Side-chain requirements of a minibinder against the ADP-ribose pyrophosphatase YjhB

A protein surface that mixes charged and nonpolar groups poses a particular problem: a binder must cover the nonpolar parts without stripping water from charges it cannot pair. The site considered here, on the NUDIX-family ADP-ribose pyrophosphatase YjhB from Kushneria, is such a surface, spread over strands, helices and loops.

The target sequence is: MRTIRRSIATAFINERHELLVIQPQAQGRFTLPRVAHEDERDPLDIVAGLSRTILGTTIDTREAMWIGRFSDLDDDQPELLEVAEVYVVPVTEASVDVRASGLPPAWAAINARPPADTLNSLVEIQILPALASVLGHGAPRPEDEPQPPAGE

The starting design, a 64-residue minibinder that meets the target with two helices, is: MKEKEKKFKKALEYFLYYVEEHLKKMKEIWEFLKDGGEDYEEIFLDFLYNFFFYYFNLFLYLLQ

Folding the sequences together gives this model.
Amino acid sequence: MRTIRRSIATAFINERHELLVIQPQAQGRFTLPRVAHEDERDPLDIVAGLSRTILGTTIDTREAMWIGRFSDLDDDQPELLEVAEVYVVPVTEASVDVRASGLPPAWAAINARPPADTLNSLVEIQILPALASVLGHGAPRPEDEPQPPAGE
Amino acid sequence: MKEKEKKFKKALEYFLYYVEEHLKKMKEIWEFLKDGGEDYEEIFLDFLYNFFFYYFNLFLYLLQ
């Protein structure tokens, strides 16, 4: 039976333009923190709740920026279409506890291709390019670091 | 090959990889949605908008 699941997801971005991803299942792919949203709750209240659960602290949700609604078939349930509205929330890495939820965390570069099979398909294929466009629009970075000019 | 040209070529390879993956997903999502009726067309239009808007802007930046 085909099902659509709507959710609110947070893209916590640190000062190095890295995306916080979590691993909800052992040996599973990393994904964004998200909560089902099939009701009338204010999305910013959901973002605030995700901040408390994932980061161990309350964040000023007026800084959250909606970047779009993204959909993809679920990695594990082929009859399930995930539809996520993504809010970008800037964070200072030193001021948060990314282990607060007990789920393994990682910081993923948004302008580099992730290692194969490490990220949830919705995040890797649709959300990361959108984040790269929005956040790195002025200066996308290739895989190699820029080198200082040396006699150009 | 100059360092600028090498960086542009790698950025272009990054862009093209995601374009190809996005197009594969577009077919899969369309096949899922077409049997679900017309109330799902908005989701597919969001998918198309996100693809063209974000990838087009990123590609334009890479050409500068």
């Amino acid at each position: 039976m085909r099902t659509i699941r709507r959710s609110i997801a947070t893209a916590f971005i640190n000062e190095r333009h890295e995306l916080l991803v979590i691993q909800p299942q052992a040996q599973g792919r990393f994904t964004l923190p998200r909560v089902a949203h099939e009701d009338e709750r204010d999305p910013l209240d959901i973002v605030a709740g995700l901040s408390r659960t994932i980061l161990g602290t309350t964040i000023d949700t007026r800084e959250a920026m909606w970047i779009g609604r993204f959909s993809d078939l679920d990695d594990d349930q082929p009859e399930l279409l995930e539809v996520a509205e993504v809010y970008v929330v800037p964070v200072t890495e030193a001021s948060v506890d990314v282990r607060a939820s007990g789920l393994p965390p990682a910081w993923a570069a948004i302008n580099a291709r992730p290692p194969a099979d490490t990220l949830n398909s919705l995040v890797e294929i649709q959300i990361l390019p959108a984040l790269a466009s929005v956040l790195g629009h002025g200066a996308p970075r290739p895989e190699d670091e820029p080198q200082p000019p040396a006699g150009e | 090959m100059k360092e600028k040209e090498k960086k542009f070529k790698k950025a272009l390879e990054y862009f093209l990889y995601y374009v190809e993956e996005h197009l594969k997903k577009m077919k899969e999502i369309w096949e899922f949605l077409k049997d679900g009726g017309e109330d799902y067309e908005e989701i597919f239009l969001d998918f198309l908008y996100n693809f063209f808007f974000y990838y087009f802007n990123l590609f334009l930046y890479l050409l500068q």

All structures and effects on binding described here come from computational prediction, and none has been measured. Each mutant is made from the running best, initially the starting design, and compared with it. Its swaps are carried forward only if it gives a predicted gain.

1. Binder aspartate 46, on helix 2, is changed to glutamate. The aspartate lies against target Arg69 and forms a salt bridge with it. Predicted affinity is essentially unchanged. Glu46 keeps the bridge, which suggests that either side-chain length can bring a carboxylate to the arginine.

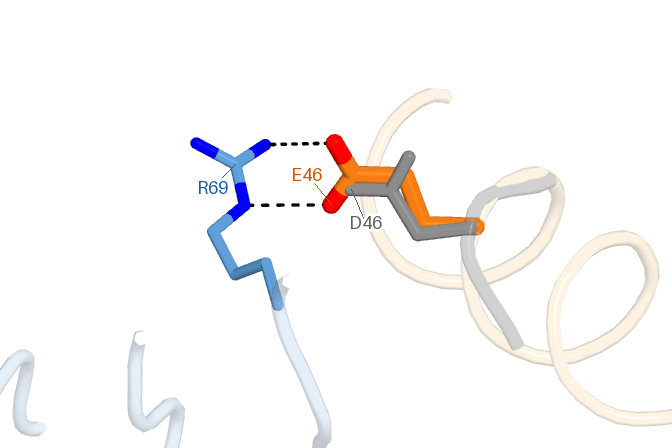
Aspartate 46 to glutamate beside target Arg69, with the old side chain in gray, the new one in orange and the target in blue. Only one of the repeated predictions is pictured each time, with dashes for its possible hydrogen bonds; the text follows the consensus of the predictions, so the two can differ.

2. On binder helix 1, the swaps are lysine 25 to leucine and isoleucine 29 to histidine. The lysine forms a salt bridge with target Asp72 and a hydrogen bond with Ser121, while the isoleucine grazes Ser71, Asp72 and Leu81. Neither gain nor loss is predicted. Leu25 rests on target Ile125 and Gln126, and His29 hydrogen-bonds to Ser71, so the new contacts may offset the lost ion pair.

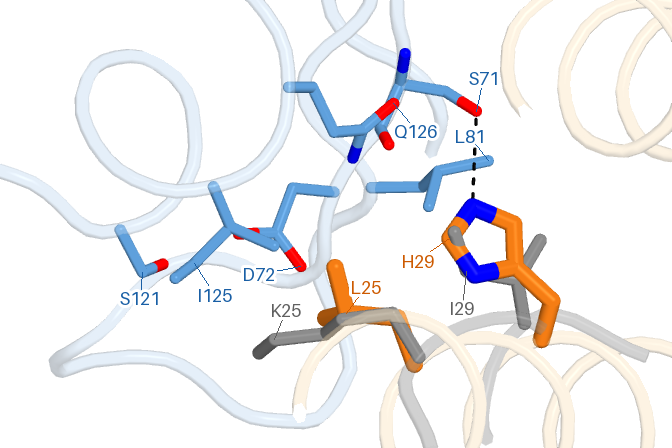
Lysine 25 to leucine and isoleucine 29 to histidine, with target Ser71, Asp72, Ser121, Ile125 and Gln126.

3. This mutant combines glutamate 21 to isoleucine with phenylalanine 47 to tyrosine. The original residues touch target Ile125 and Gln126, respectively. Affinity is expected to stay about level. Each replacement keeps the same partner, which probably explains the lack of effect.

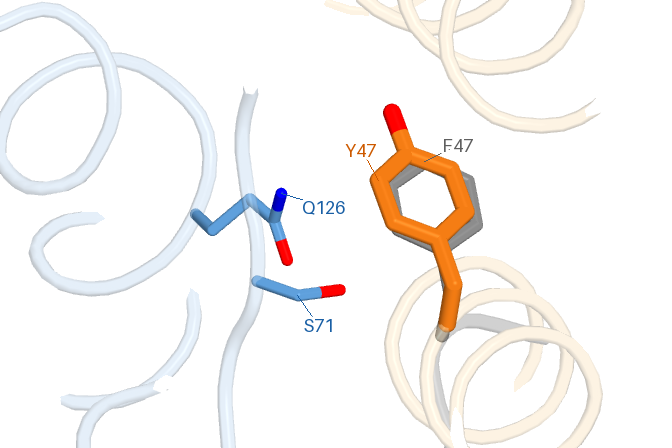
Phenylalanine 47 to tyrosine, with target Ser71 and Gln126.

4. Two binder aromatics change, tyrosine 14 to phenylalanine and tyrosine 61 to tryptophan. Tyr14 hydrogen-bonds to the target backbone at Ile110 and contacts Asn111 and Ala112, while Tyr61 lies on target Gly138 and Ala139. The predicted effect is neutral. Phe14 shifts to target Arg113, Pro140 and Pro142, and Trp61 to Gly136, His137 and Gly138, apparently trading one set of contacts for a comparable one.

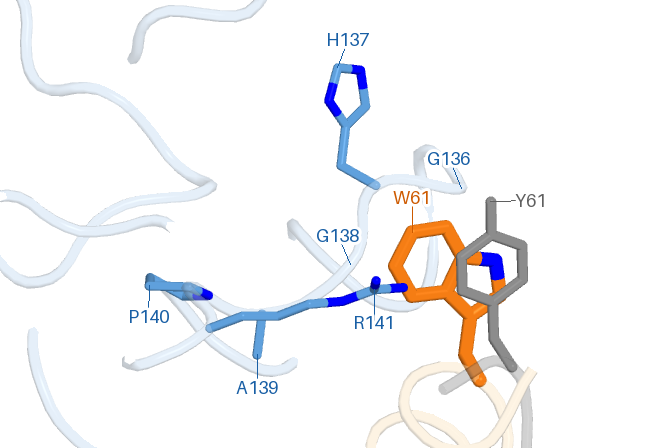
Tyrosine 61 to tryptophan, with the target segment from Gly136 to Arg141.

5. The swaps are glutamate 42 to proline and leucine 62 to valine, both on binder helix 2. The glutamate pairs with target Arg69, and the leucine has no consistent partner. Modelled affinity holds steady. Pro42 only brushes the arginine and Val62 finds no lasting contact. The lost salt bridge seems dispensable, perhaps because binder Asp46 also pairs with Arg69.

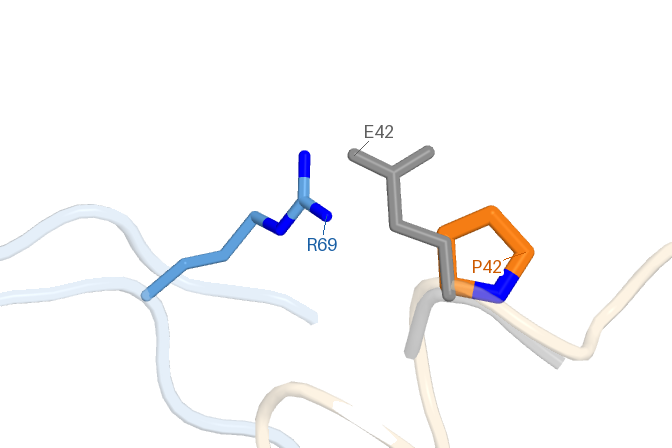
Glutamate 42 to proline, next to target Arg69.

6. Glutamate 42 to tyrosine is paired with asparagine 50 to tyrosine. The glutamate bridges to target Arg69, whereas the asparagine hydrogen-bonds to that residue's backbone and touches Phe70. No appreciable change in affinity is predicted. Tyr42 hydrogen-bonds to target Arg6, and Tyr50 preserves the backbone bond while covering Gly68 through Phe70. The added contact may only compensate for the missing charge pair.

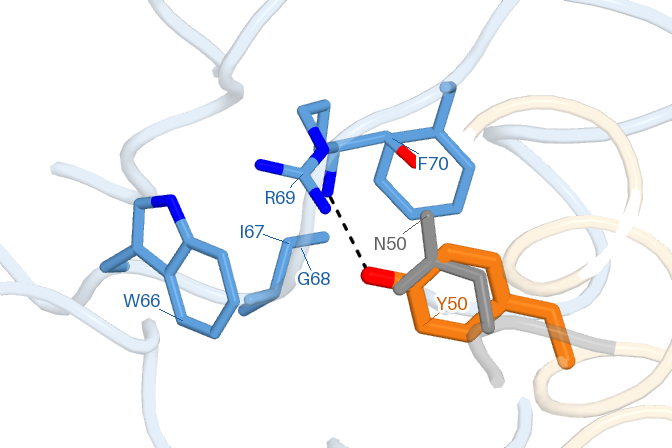
Asparagine 50 to tyrosine, with target residues Trp66 to Phe70.

7. A single swap on binder helix 1, tyrosine 18 to leucine, replaces a ring that sits against target Ile125 and Pro129. The result is a predicted gain, and this mutant becomes the running best. Leu18 touches the same two residues, so new partners do not explain it. A compact aliphatic group may suit this nonpolar patch better than a bulky phenol.

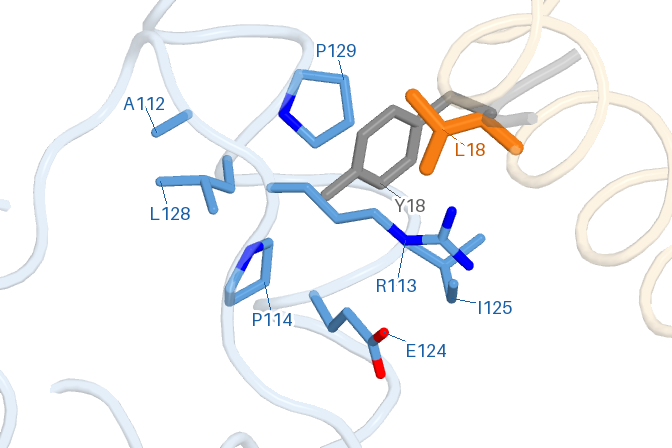
Tyrosine 18 to leucine, among target Arg113, Glu124, Ile125, Leu128 and Pro129.

8. Glutamate 31 to glycine alters a helix 1 residue whose backbone hydrogen-bonds to target Arg2. Predicted binding stays much as it was. Gly31 has only marginal contact with the arginine, implying that neither the bond nor the acidic side chain contributes much.

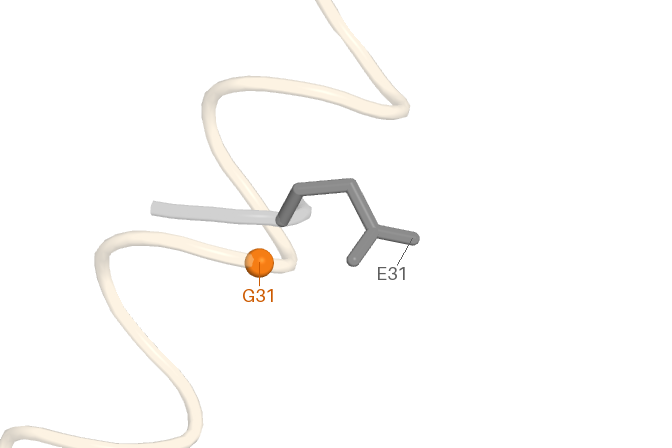
Glutamate 31 to glycine, with no target residue near enough to be drawn.

9. Here the binder carries lysine 25 to glutamine and tyrosine 61 to phenylalanine. In the running best, the lysine pairs with target Asp72 and the tyrosine meets Asn111 and Gly136. The mutant is expected to bind about equally well. Gln25 hydrogen-bonds to target Asp72, Gln126 and the Ser121 backbone, and Phe61 stays on Gly136. Neutral hydrogen bonds can apparently stand in for the salt bridge.

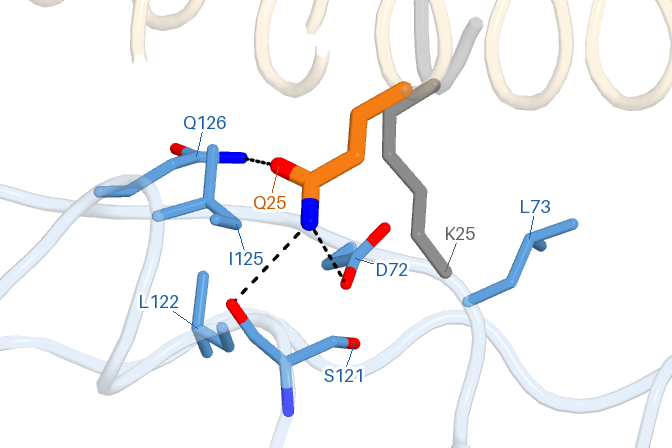
Lysine 25 to glutamine, with target Asp72, Ser121, Ile125 and Gln126.

10. Histidine 22 to methionine on helix 1 accompanies tyrosine 54 to isoleucine on helix 2. The histidine touches target Gln126. The tyrosine hydrogen-bonds to the target backbone at Ile67 and contacts Phe70, Ala130, Ser133 and Val134. Together the swaps are expected to enhance affinity, and both are kept. Met22 lies on target Ile125 and Gln126, and Ile54 on Pro129 and Ala130. Nonpolar fit along this target helix may outweigh the lost contacts, including those of binder Tyr17, though neither swap can be credited alone.

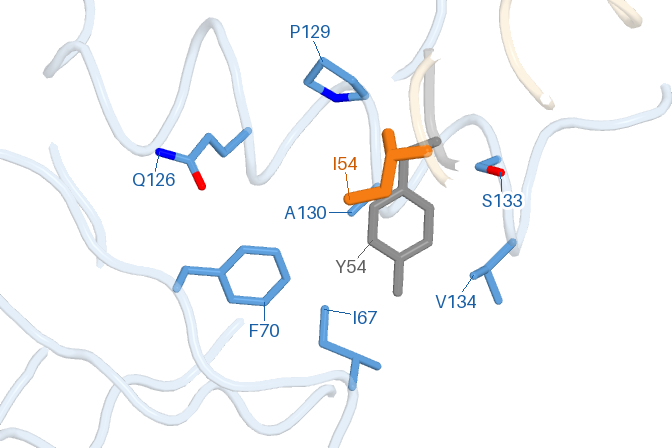
Tyrosine 54 to isoleucine, with target Ile67, Phe70, Pro129, Ala130, Ser133 and Val134.

11. Binder helix 2 receives tyrosine 40 to glutamate and phenylalanine 51 to methionine. The tyrosine rests on target Ile4, and the phenylalanine makes no stable contact. A predicted gain brings both into the running best. Glu40 still touches Ile4, while Met51 reaches target Phe70 and Gln126, and binder Tyr17 regains its hydrogen bond to target Glu124. A flexible chain may reach where the ring could not, although the added charge could also contribute.

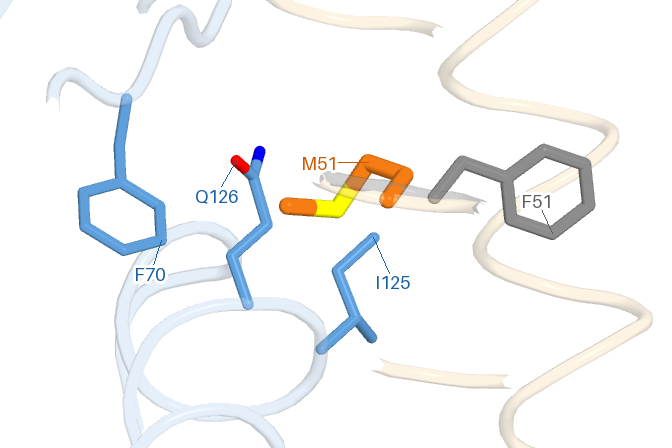
Phenylalanine 51 to methionine, with target Phe70, Ile125 and Gln126.

12. Aspartate 46 to glutamate returns, now with phenylalanine 53 to lysine. The aspartate bridges to target Arg69, and the phenylalanine has no regular target partner. This pair is expected to enhance affinity and is carried forward. Glu46 both lies against Arg69 and pairs with it, while Lys53 makes no persistent contact. The neutral result of mutant 1 points to Lys53 or the altered background, but the contacts do not settle the cause.

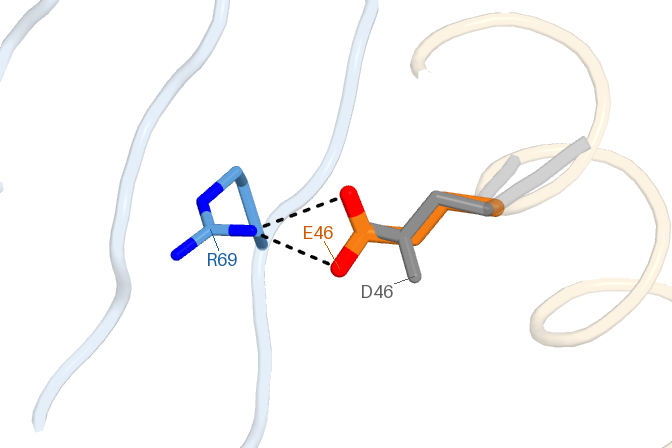
Aspartate 46 to glutamate, shown with target Arg69.

13. Leucine 18 to lysine is combined with glutamate 28 to isoleucine on helix 1. By now the leucine only skims target Glu124 and Pro129, as the glutamate does Leu73. The outcome is a predicted loss. Lys18 lies on target Ile125 and Ile28 on Leu73, while binder Ile43 leaves target Ile4. Placing a charge beside nonpolar Ile125 is a plausible cost, though the two swaps are not separated.

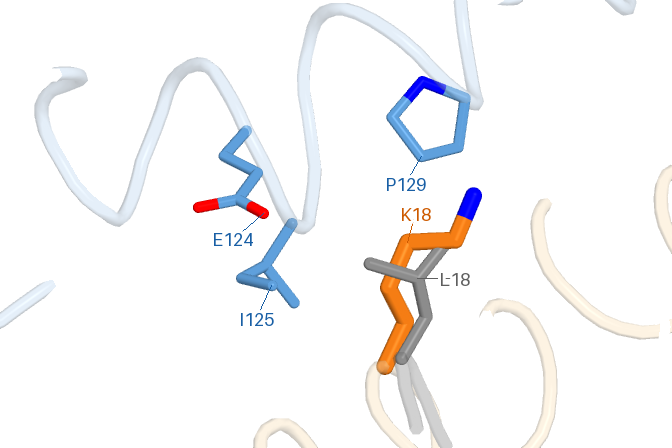
Leucine 18 to lysine, with target Glu124, Ile125 and Pro129.

14. Further along helix 1, the swaps are isoleucine 29 to lysine and phenylalanine 32 to isoleucine. Ile29 touches target Leu81. Phe32 spreads over target Arg2, Leu73, Glu79, Leu80 and Leu81, and its backbone hydrogen-bonds to Arg2. The mutant is expected to reduce affinity sharply. Lys29 hydrogen-bonds to target Ser71 and meets Leu73, but Ile32 retains only its packing against Arg2 and Leu73. Losing the ring's coverage and bringing a charge among leucines could each be responsible.

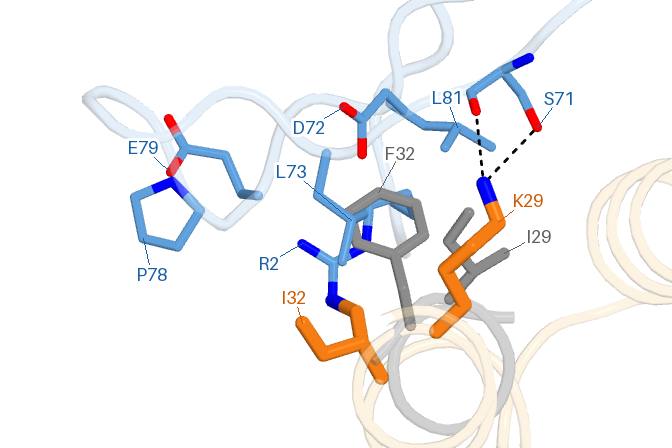
Isoleucine 29 to lysine and phenylalanine 32 to isoleucine, with target Arg2, Ser71, Leu73, Glu79 and Leu81.

15. Glutamate 21 to lysine comes with phenylalanine 47 to threonine. The glutamate contacts target Ile125, and the phenylalanine lightly touches Ser71 and Gln126. There is a predicted gain, so both swaps are retained. Lys21 stays on Ile125 and adds a salt bridge to target Glu124, while Thr47 merely grazes Ser71. Binder Met51 and Ile54 also extend their contact with the target helix. The charge reversal is a likely contributor, consistent with the lack of gain from uncharged isoleucine in mutant 3, but removing the ring may matter too.

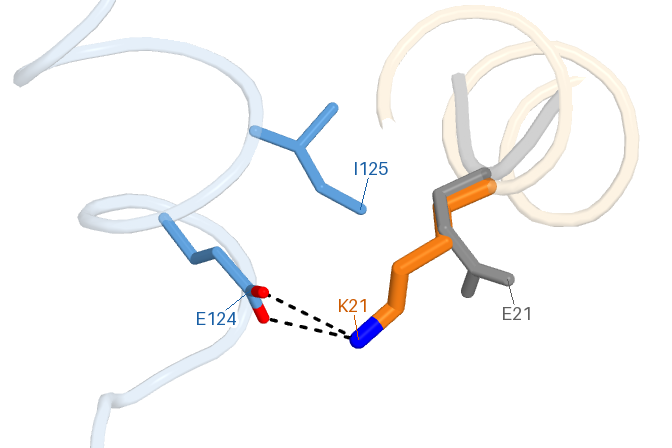
Glutamate 21 to lysine, beside target Glu124 and Ile125.

16. The binder changes are lysine 7 to serine on helix 1 and leucine 58 to phenylalanine on helix 2. The lysine has no dependable contact at this stage, and the leucine just reaches target Pro129, Ala132 and Ser133. Computed affinity is little altered. Ser7 is likewise unengaged, and Phe58 settles on Pro129 and Ala132, suggesting that extra bulk here is tolerated without benefit.

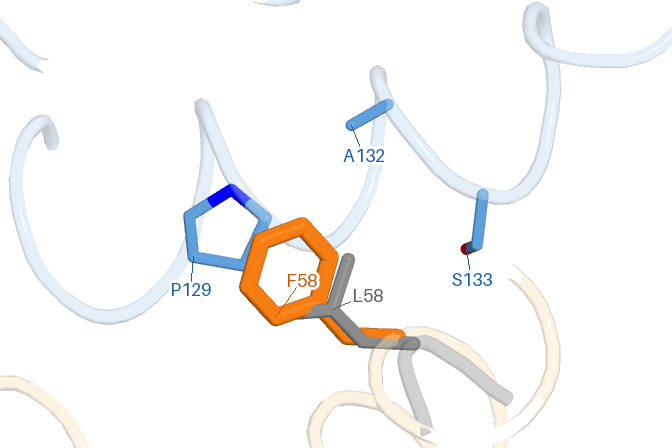
Leucine 58 to phenylalanine, with target Pro129, Ala132 and Ser133.

17. Leucine 18 to lysine is joined by isoleucine 29 to arginine. The leucine makes glancing contact with target Glu124 and Pro129, and the isoleucine with Ser71, Asp72, Leu73 and Leu81. A large predicted loss follows. Arg29 pairs with target Asp72, hydrogen-bonds to the Ser71 backbone and touches Leu81, while Lys18 again meets Ile125. Binder Tyr17 loses its contacts with target Arg113 and Glu124. The new polar bonds probably fail to repay this disruption and the cost of dehydrating two charges.

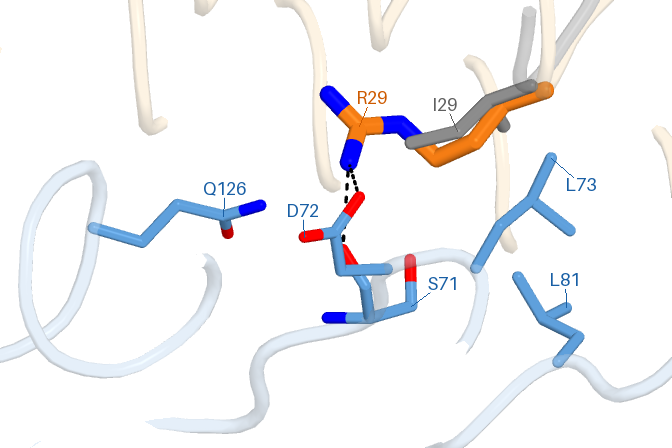
Isoleucine 29 to arginine, with target Ser71, Asp72, Leu73, Leu81 and Gln126.

The best design overall is mutant 15, which accumulates Leu18, Lys21, Met22, Glu40, Glu46, Thr47, Met51, Lys53 and Ile54. It shows a large predicted gain over the starting design, and its interface is modelled with confidence.

Its sequence is: MKEKEKKFKKALEYFLYLVEKMLKKMKEIWEFLKDGGEDEEEIFLETLYNMFKIYFNLFLYLLQ

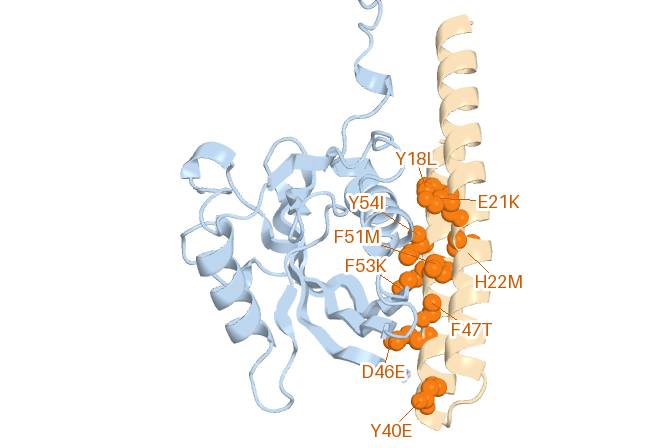
The final complex, with the target in pale blue, the binder in pale orange and side chains that differ from the start as orange spheres.

The predictions favor aliphatic or flexible nonpolar side chains facing the target helix that bears Ile125, Gln126, Pro129 and Ala130. Binder Leu18, Met22, Met51 and Ile54 all replace rings there, although only Leu18 is tested alone, and binder Tyr55 adds a hydrogen bond to the Ile125 backbone. Elsewhere a ring appears valuable: binder Phe32 covers the target patch of Arg2, Leu73 and Glu79 to Leu81, supported by binder Leu33 on Leu81 and by binder Glu40 and Ile43 on target Ile4.

Around these contacts, the predictions favor complementary polar groups. Target Glu124 takes a lysine at binder position 21 and a hydrogen bond from Tyr17, and target Arg69 takes an acid at position 46 and a backbone hydrogen bond from position 50. Binder Lys25 pairs with target Asp72 but seems replaceable. The swaps to avoid, each seen only in double mutants, are lysine at position 18, lysine or arginine at 29, and isoleucine in place of Phe32. Larger rings at positions 50, 58 and 61 bring no predicted advantage, and a new hydrogen bond or salt bridge need not improve predicted affinity when it carries a charge into a nonpolar patch.